The binder covers a largely helical surface of its target, a DUF6415 family natural product biosynthesis protein from Streptomyces. This surface combines aromatic side chains, several arginines, some glutamates and a glycine-containing loop.

Target sequence: MDSDETQIEQLLGQALAPYSDRPDAEGVARLTADLVASGQALYARLSAIPPGRRTERGRAALAEWSYFVDAGPTGRGDHASWNHARTLARILRNMLTTVGQRPSACGNCLTS

The starting design is a 71-residue minibinder that meets the target with two helices and the loop between them.

Starting sequence: NEEDEGLTEEEKIEKEIIDIILNIMHILKEAKFKIENILRDPEDLEENLKTLKEIIDDISQVVKEIIRKLQ

The two are predicted to dock like this:
């Protein structure tokens, strides 16, 4: 669990680096594949939560993930691929936050 | 992509611009999702606004690239 989270945070750091730090096309393709693999795993975990128990963040992230992973990049070329990876990364970030929030009684309760 | 080999220079630039416009539409879809999330449940307002700003900044970078291609 924590090692998977660390890997995901490393992917997020790469994908959400300043826009001008865009990797070459093969680097973006690798990053996208890694993002999809991590995101499908979190998607499965969040989807197991009954719909009535999901937070709005979780519900939105599942819907957004499903839409963008199915659509793929729009257009061709390096910007399309880079922006697609960045879109997936932002949704993955929301899914990761949602998994850490286990909303049972209070979504805003502090934990140390 | 090598599929561009049969195109003139103008056709290559036009195709790339069309691809960038399509990409902007894709990013705008993401922004729309985020705005809808804020409207439904503003509990994560600050975080969603930061994300929306990231999305808008990316659109700005893509638009700058279109402007370079047209000059």

The structures and binding effects described here all come from computation, not from laboratory measurement. Each variant edits the binder of the best design so far and is compared with that design; edits are carried forward only where stated.

What happens when E30T in the binder's first helix is combined with E54R in its second?

Result: The predicted effect is strongly negative. Binder Glu30 originally rests against target Phe68, hydrogen-bonds to Thr87 and forms a salt bridge with Arg90, while binder Glu54 pairs with target Arg93. The variant cannot be placed reliably, so its contacts are unknown. Removing negative charge beside these arginines is a plausible cause, though this pair does not separate the edits.

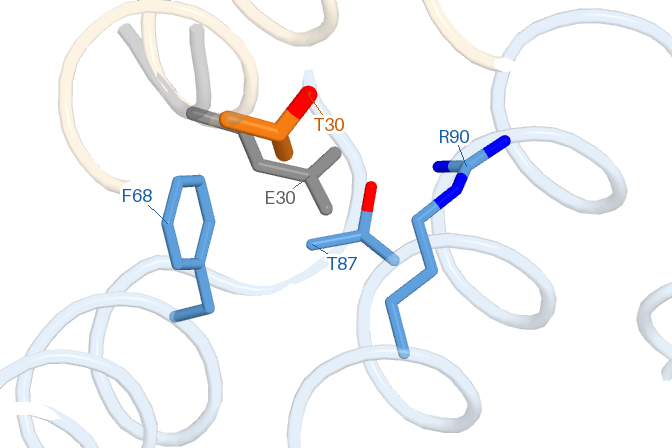
E30T is shown with the old side chain in gray, the new one in orange, and target Phe68, Thr87 and Arg90 in blue. Each close-up shows one of several predicted models, with close polar atoms joined by dashes; a bond that most other predictions lack is treated as absent in the text.

How do T51Y and E65Q, both in the second helix, affect the design?

Result: The prediction is essentially unchanged. Binder Tyr51 still lies against target Arg90 but lacks threonine's hydrogen bond to Arg93. Binder Gln65 keeps the contact with target His79 and adds a hydrogen bond, while binder Asp19 loses touch with target Gly75. Gains and losses may cancel.

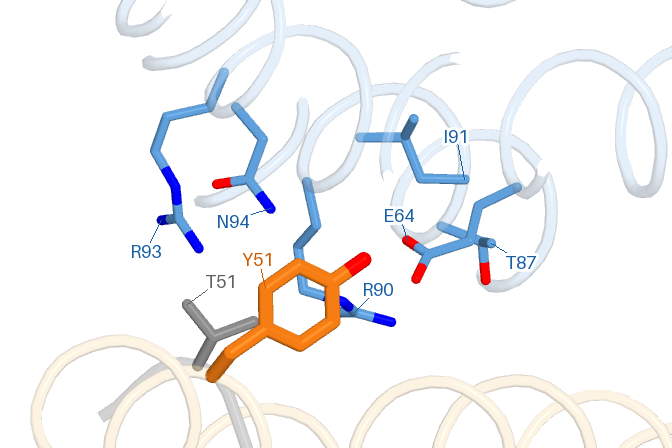
T51Y is shown with target residues including Arg90, Arg93 and Asn94.

What follows from making E30Q and F33R together in the first helix?

Result: The modelled interface deteriorates sharply. Binder Gln30 retains the hydrogen bond to target Thr87 but gives up the Arg90 salt bridge and the packing. Binder Phe33 had covered target Glu64, Tyr67 and Phe68, whereas arginine reaches only Tyr67. Binder Asp19 also leaves target Gly75. The missing charge, the missing ring or both could be responsible.

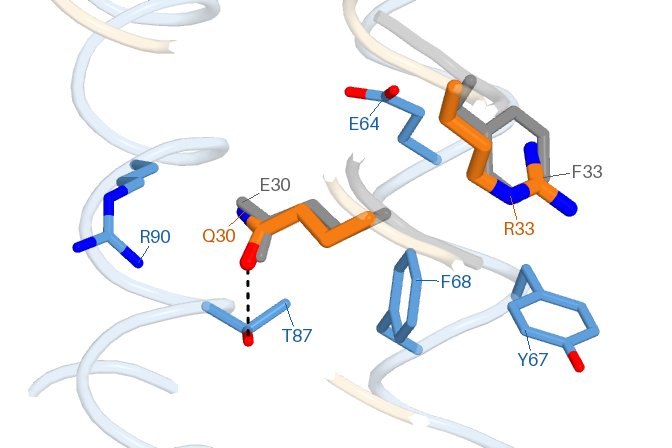
E30Q and F33R appear with target Glu64, Tyr67, Phe68, Thr87 and Arg90.

N23Q lengthens an amide side chain in the first helix, and E30D shortens an acidic one. How does this variant compare?

Result: It comes out behind in the prediction. Binder Asn23 sat against target Ala80 and Asn83; glutamine contacts His79 and Ala80, with hydrogen bonds to Asn83 and the Ala80 backbone. Binder Asp30 still pairs with target Arg90, but loses the Thr87 hydrogen bond and sits near the like-charged Glu64. Those costs may outweigh the new bonds.

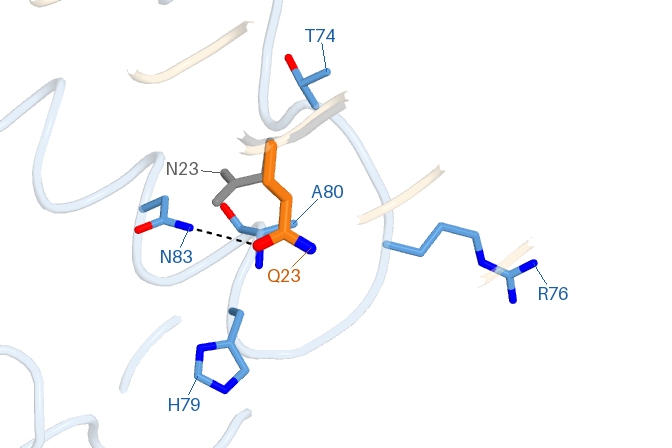
N23Q is shown with target residues including His79, Ala80 and Asn83.

What does D58Y do in the second helix?

Result: This edit is expected to hurt greatly. Binder Asp58 lies against target Tyr19 and forms salt bridges with Arg86 and Arg90. With tyrosine, no dependable bound arrangement emerges. A bulky neutral ring probably cannot replace a compact carboxylate beside these arginines.

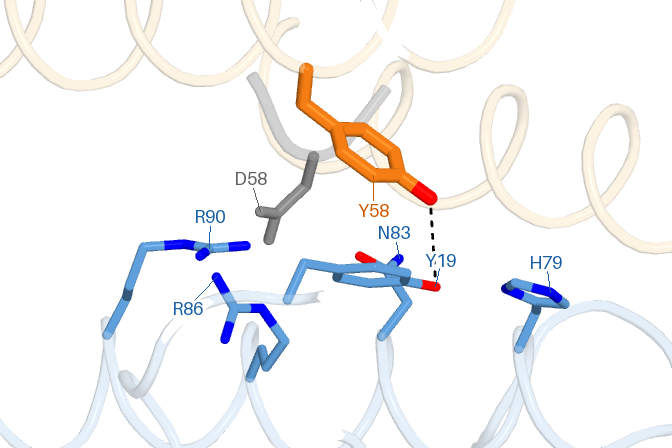
D58Y appears with target residues including Tyr19, Arg86 and Arg90.

What is the effect of E43D in the binder's loop?

Result: The predicted effect is neutral. Neither glutamate nor aspartate makes lasting contact with the target here, and the charge is preserved. Elsewhere, binder Asn23 picks up contact with target His79, without evident benefit.

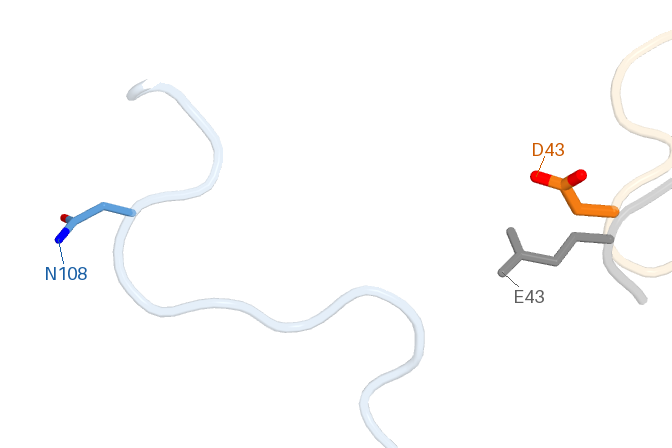
E43D is shown with target Asn108.

How does the design respond to N23H in the first helix with E43N in the loop?

Result: The modelled interface deteriorates. Binder His23 keeps asparagine's contact with target Ala80, reaches His79 and trades packing against Asn83 for a hydrogen bond. Binder position 43 remains unengaged. These contacts do not explain the decline.

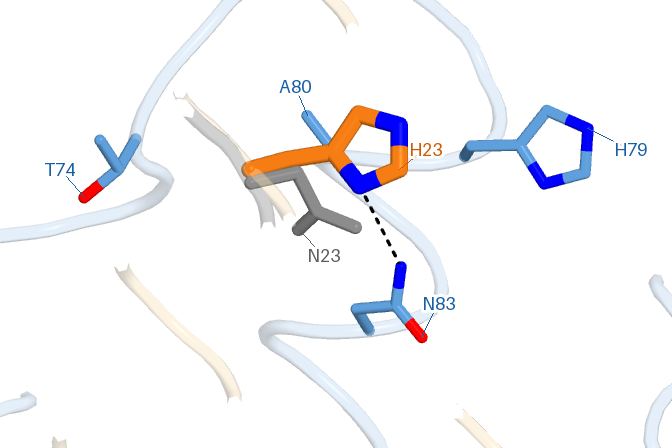
N23H appears with target Thr74, His79, Ala80 and Asn83.

Where does a variant stand with N23Y in the first helix and V62T in the second?

Result: In the prediction, it comes out behind. Binder Tyr23 stays against target Asn83 and hydrogen-bonds to it, but loses Ala80. Binder Val62 only grazed target Tyr19, His79 and Asn83, and threonine grazes just Tyr19 and Asn83. The ring may fit poorly, or the more polar threonine may suit its surroundings less well.

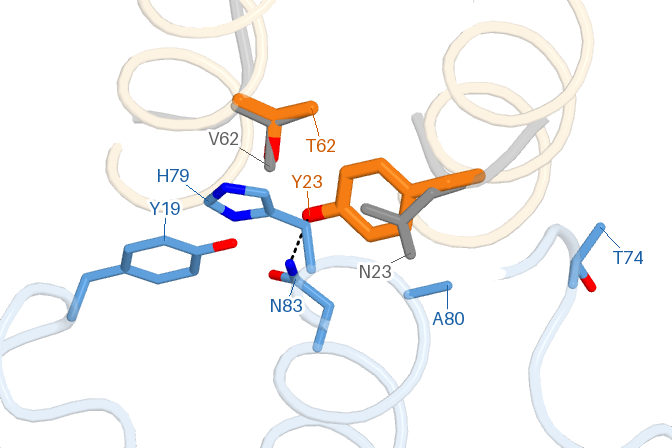
N23Y and V62T are shown with target Tyr19, Thr74, His79, Ala80 and Asn83.

What happens with E54R alone?

Result: Its predicted effect is strongly negative. Binder Glu54 had formed a salt bridge with target Arg93, and after the charge reversal the binder has no trustworthy placement. Repulsion between arginines is a likely reason. This edit is enough to cause a setback like that of the first variant, leaving the effect of E30T unknown.

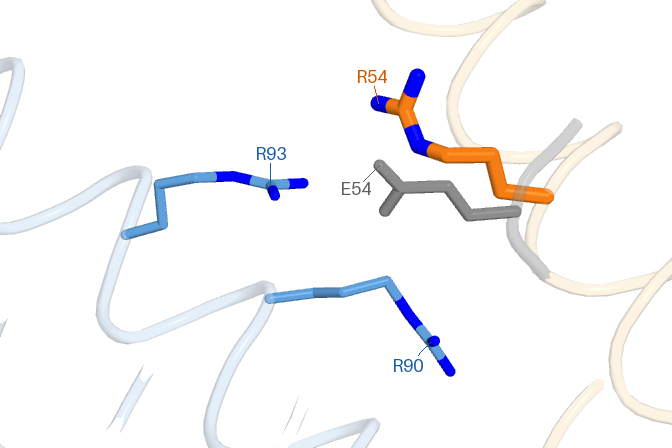
E54R appears with target Arg90 and Arg93.

R40E and D41K swap charges where the first helix meets the loop. What is the outcome?

Result: The pair is expected to hurt substantially. Binder Arg40 had brushed target Glu56, while its replacement has no persistent contact. Binder Lys41 rests against target Glu56 as aspartate did, and binder Asp19 loses target Gly75. Such modest contact changes leave the size of the drop unexplained.

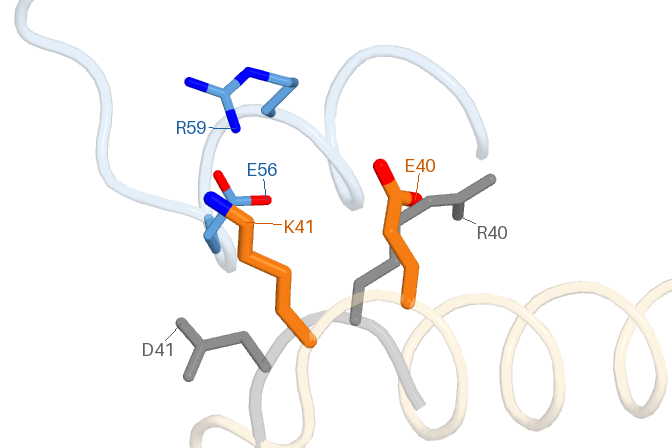
R40E and D41K are shown with target Glu56 and Arg59.

How does H26Y, in the first helix, change the picture?

Result: The modelled interface improves, and H26Y is carried forward. Binder His26 lay against target Phe68 and Thr74, hydrogen-bonding to the latter. Tyrosine keeps that packing, extends it to target His84 and Thr87, and hydrogen-bonds to His84 instead. The longer aromatic side chain appears to fill the space between the target's loop and helices while still offering a polar tip.

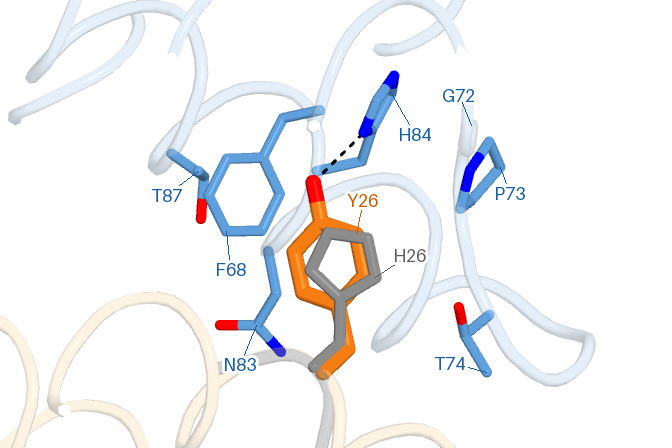
H26Y appears with target residues including Phe68, Thr74, His84 and Thr87.

What comes of adding I20L in the first helix and D41S in the loop?

Result: This variant comes out ahead in the prediction, so both edits join H26Y in the best design so far. Binder Leu20 reaches target His79, where isoleucine had no regular contact. Binder Ser41 only skims target Glu56, against which aspartate had rested. New packing, relief of repulsion between acids, or both may account for the gain.

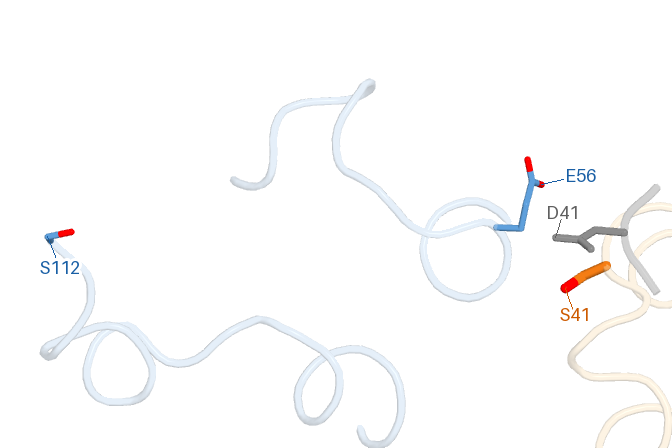
D41S is shown with target Glu56 and Ser112.

E47Q removes a charge from the second helix. How does the design fare?

Result: It stays about level in the prediction. Binder Glu47's salt bridge with target Arg57 disappears, and glutamine makes only glancing contact with target Arg93. Binder Ser41 settles against target Glu56. The bridge seems dispensable, perhaps because binder Asp44 also pairs with that arginine.

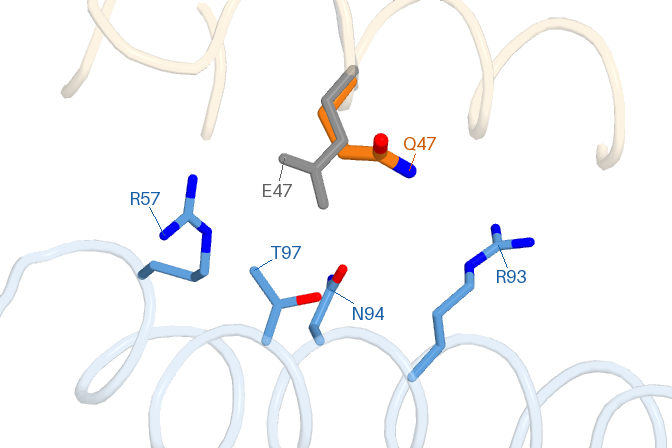
E47Q appears with target Arg57, Arg93, Asn94 and Thr97.

What do I27L in the first helix and I55R in the second do together?

Result: They come out far behind in the prediction. Binder Leu27 contacts target Asn83 just as isoleucine did. Binder Ile55 had nestled against target Arg90, and arginine replaces that packing with a nearby positive charge. Repulsion is the likelier explanation, although neither edit is tested alone.

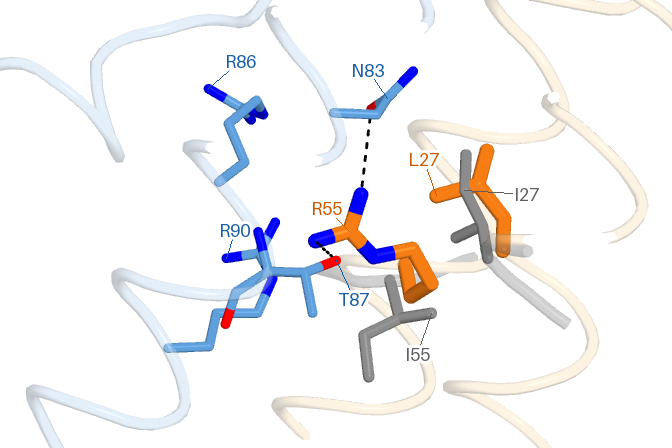
I27L and I55R are shown with target Asn83, Arg86, Thr87 and Arg90.

How does Q61M in the second helix compare with the best design so far?

Result: Predicted binding hardly changes. Methionine lies against target Tyr19 as glutamine did, and binder Ser41 gains packing with target Glu56. The tyrosine ring seems to accept either flexible side chain, polar or not.

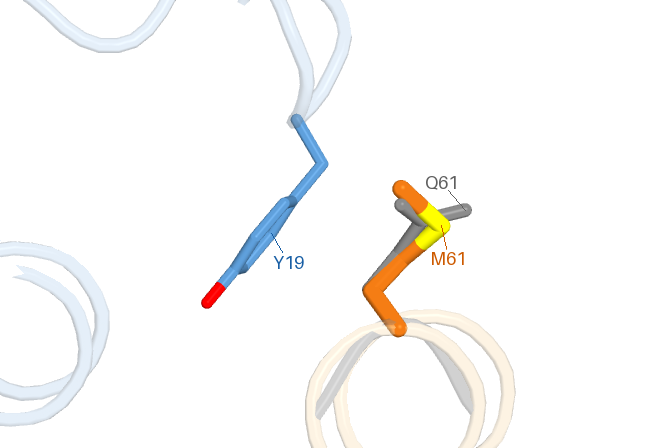
Q61M appears with target Tyr19.

What happens when L22Y in the first helix accompanies V62N in the second?

Result: The modelled interface is neither better nor worse. Binder Asn62 turns valine's faint contacts into hydrogen bonds with target Tyr19 and Asn83. However, binder Tyr22 keeps target Thr74 while losing Gly75, and binder Asp19 loses its hold on target Gly75 and Arg76. The new bonds may offset the losses along the target's loop.

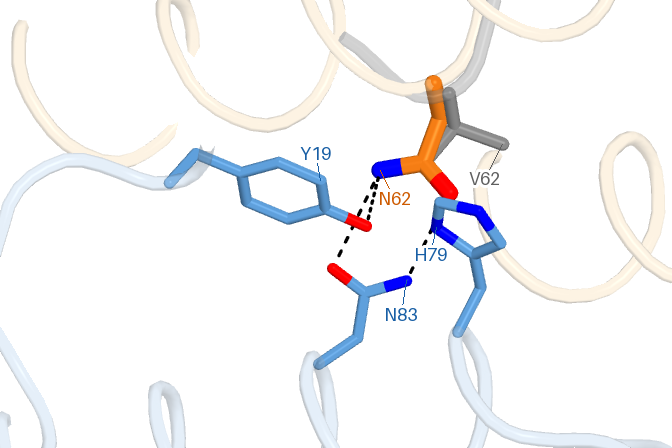
V62N is shown with target Tyr19, His79 and Asn83.

What does N23Q do as a single edit to the best design so far?

Result: The predicted effect is about neutral. Like binder Asn23 in this design, glutamine contacts target Ala80 and hydrogen-bonds to Asn83; it adds His79 packing and a hydrogen bond to the Thr74 backbone. Binder Ser41 closes on target Glu56, but binder Asp19 releases target Gly75 and Arg76, possibly cancelling the gains. This hints that E30D caused the earlier paired decline, though the background now differs.

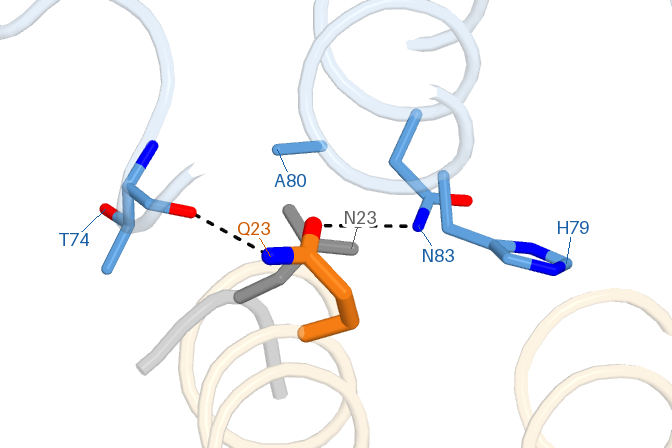
N23Q appears with target Thr74, His79, Ala80 and Asn83.

The best design overall carries I20L, H26Y and D41S. It comes out far ahead of the start in the prediction, and its interface is modelled with confidence.

Final sequence: NEEDEGLTEEEKIEKEIIDLILNIMYILKEAKFKIENILRSPEDLEENLKTLKEIIDDISQVVKEIIRKLQ

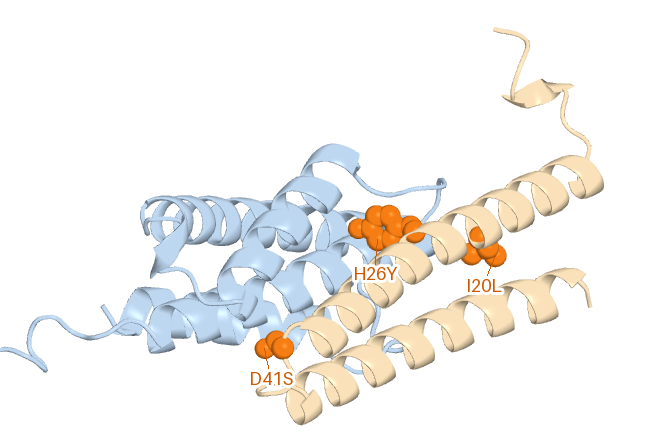
The final complex shows the target in pale blue and the binder in pale orange, with the I20L, H26Y and D41S side chains as orange spheres.

Against this target, the predictions favor acidic side chains facing the arginine patch: binder Glu30, Glu54 and Asp58 opposite target Arg86, Arg90 and Arg93, with the uncharged binder Ile55 alongside. Single edits support positions 54 and 58, while the evidence for 30 and 55 comes from pairs. Around target Phe68, they favor aromatic packing, clearly from binder Tyr26, which also supplies a hydrogen bond, and probably from binder Phe33. Binder Leu20 and Ser41 are favored as a pair.

Binder positions 43, 47 and 61 tolerate the single edits tried, and an amide suits position 23, where variants with rings fall behind. The predictions argue against placing positive charge at 54 or 55, removing the acid at 58, shortening or neutralizing Glu30, and reversing the charges at 40 and 41 together.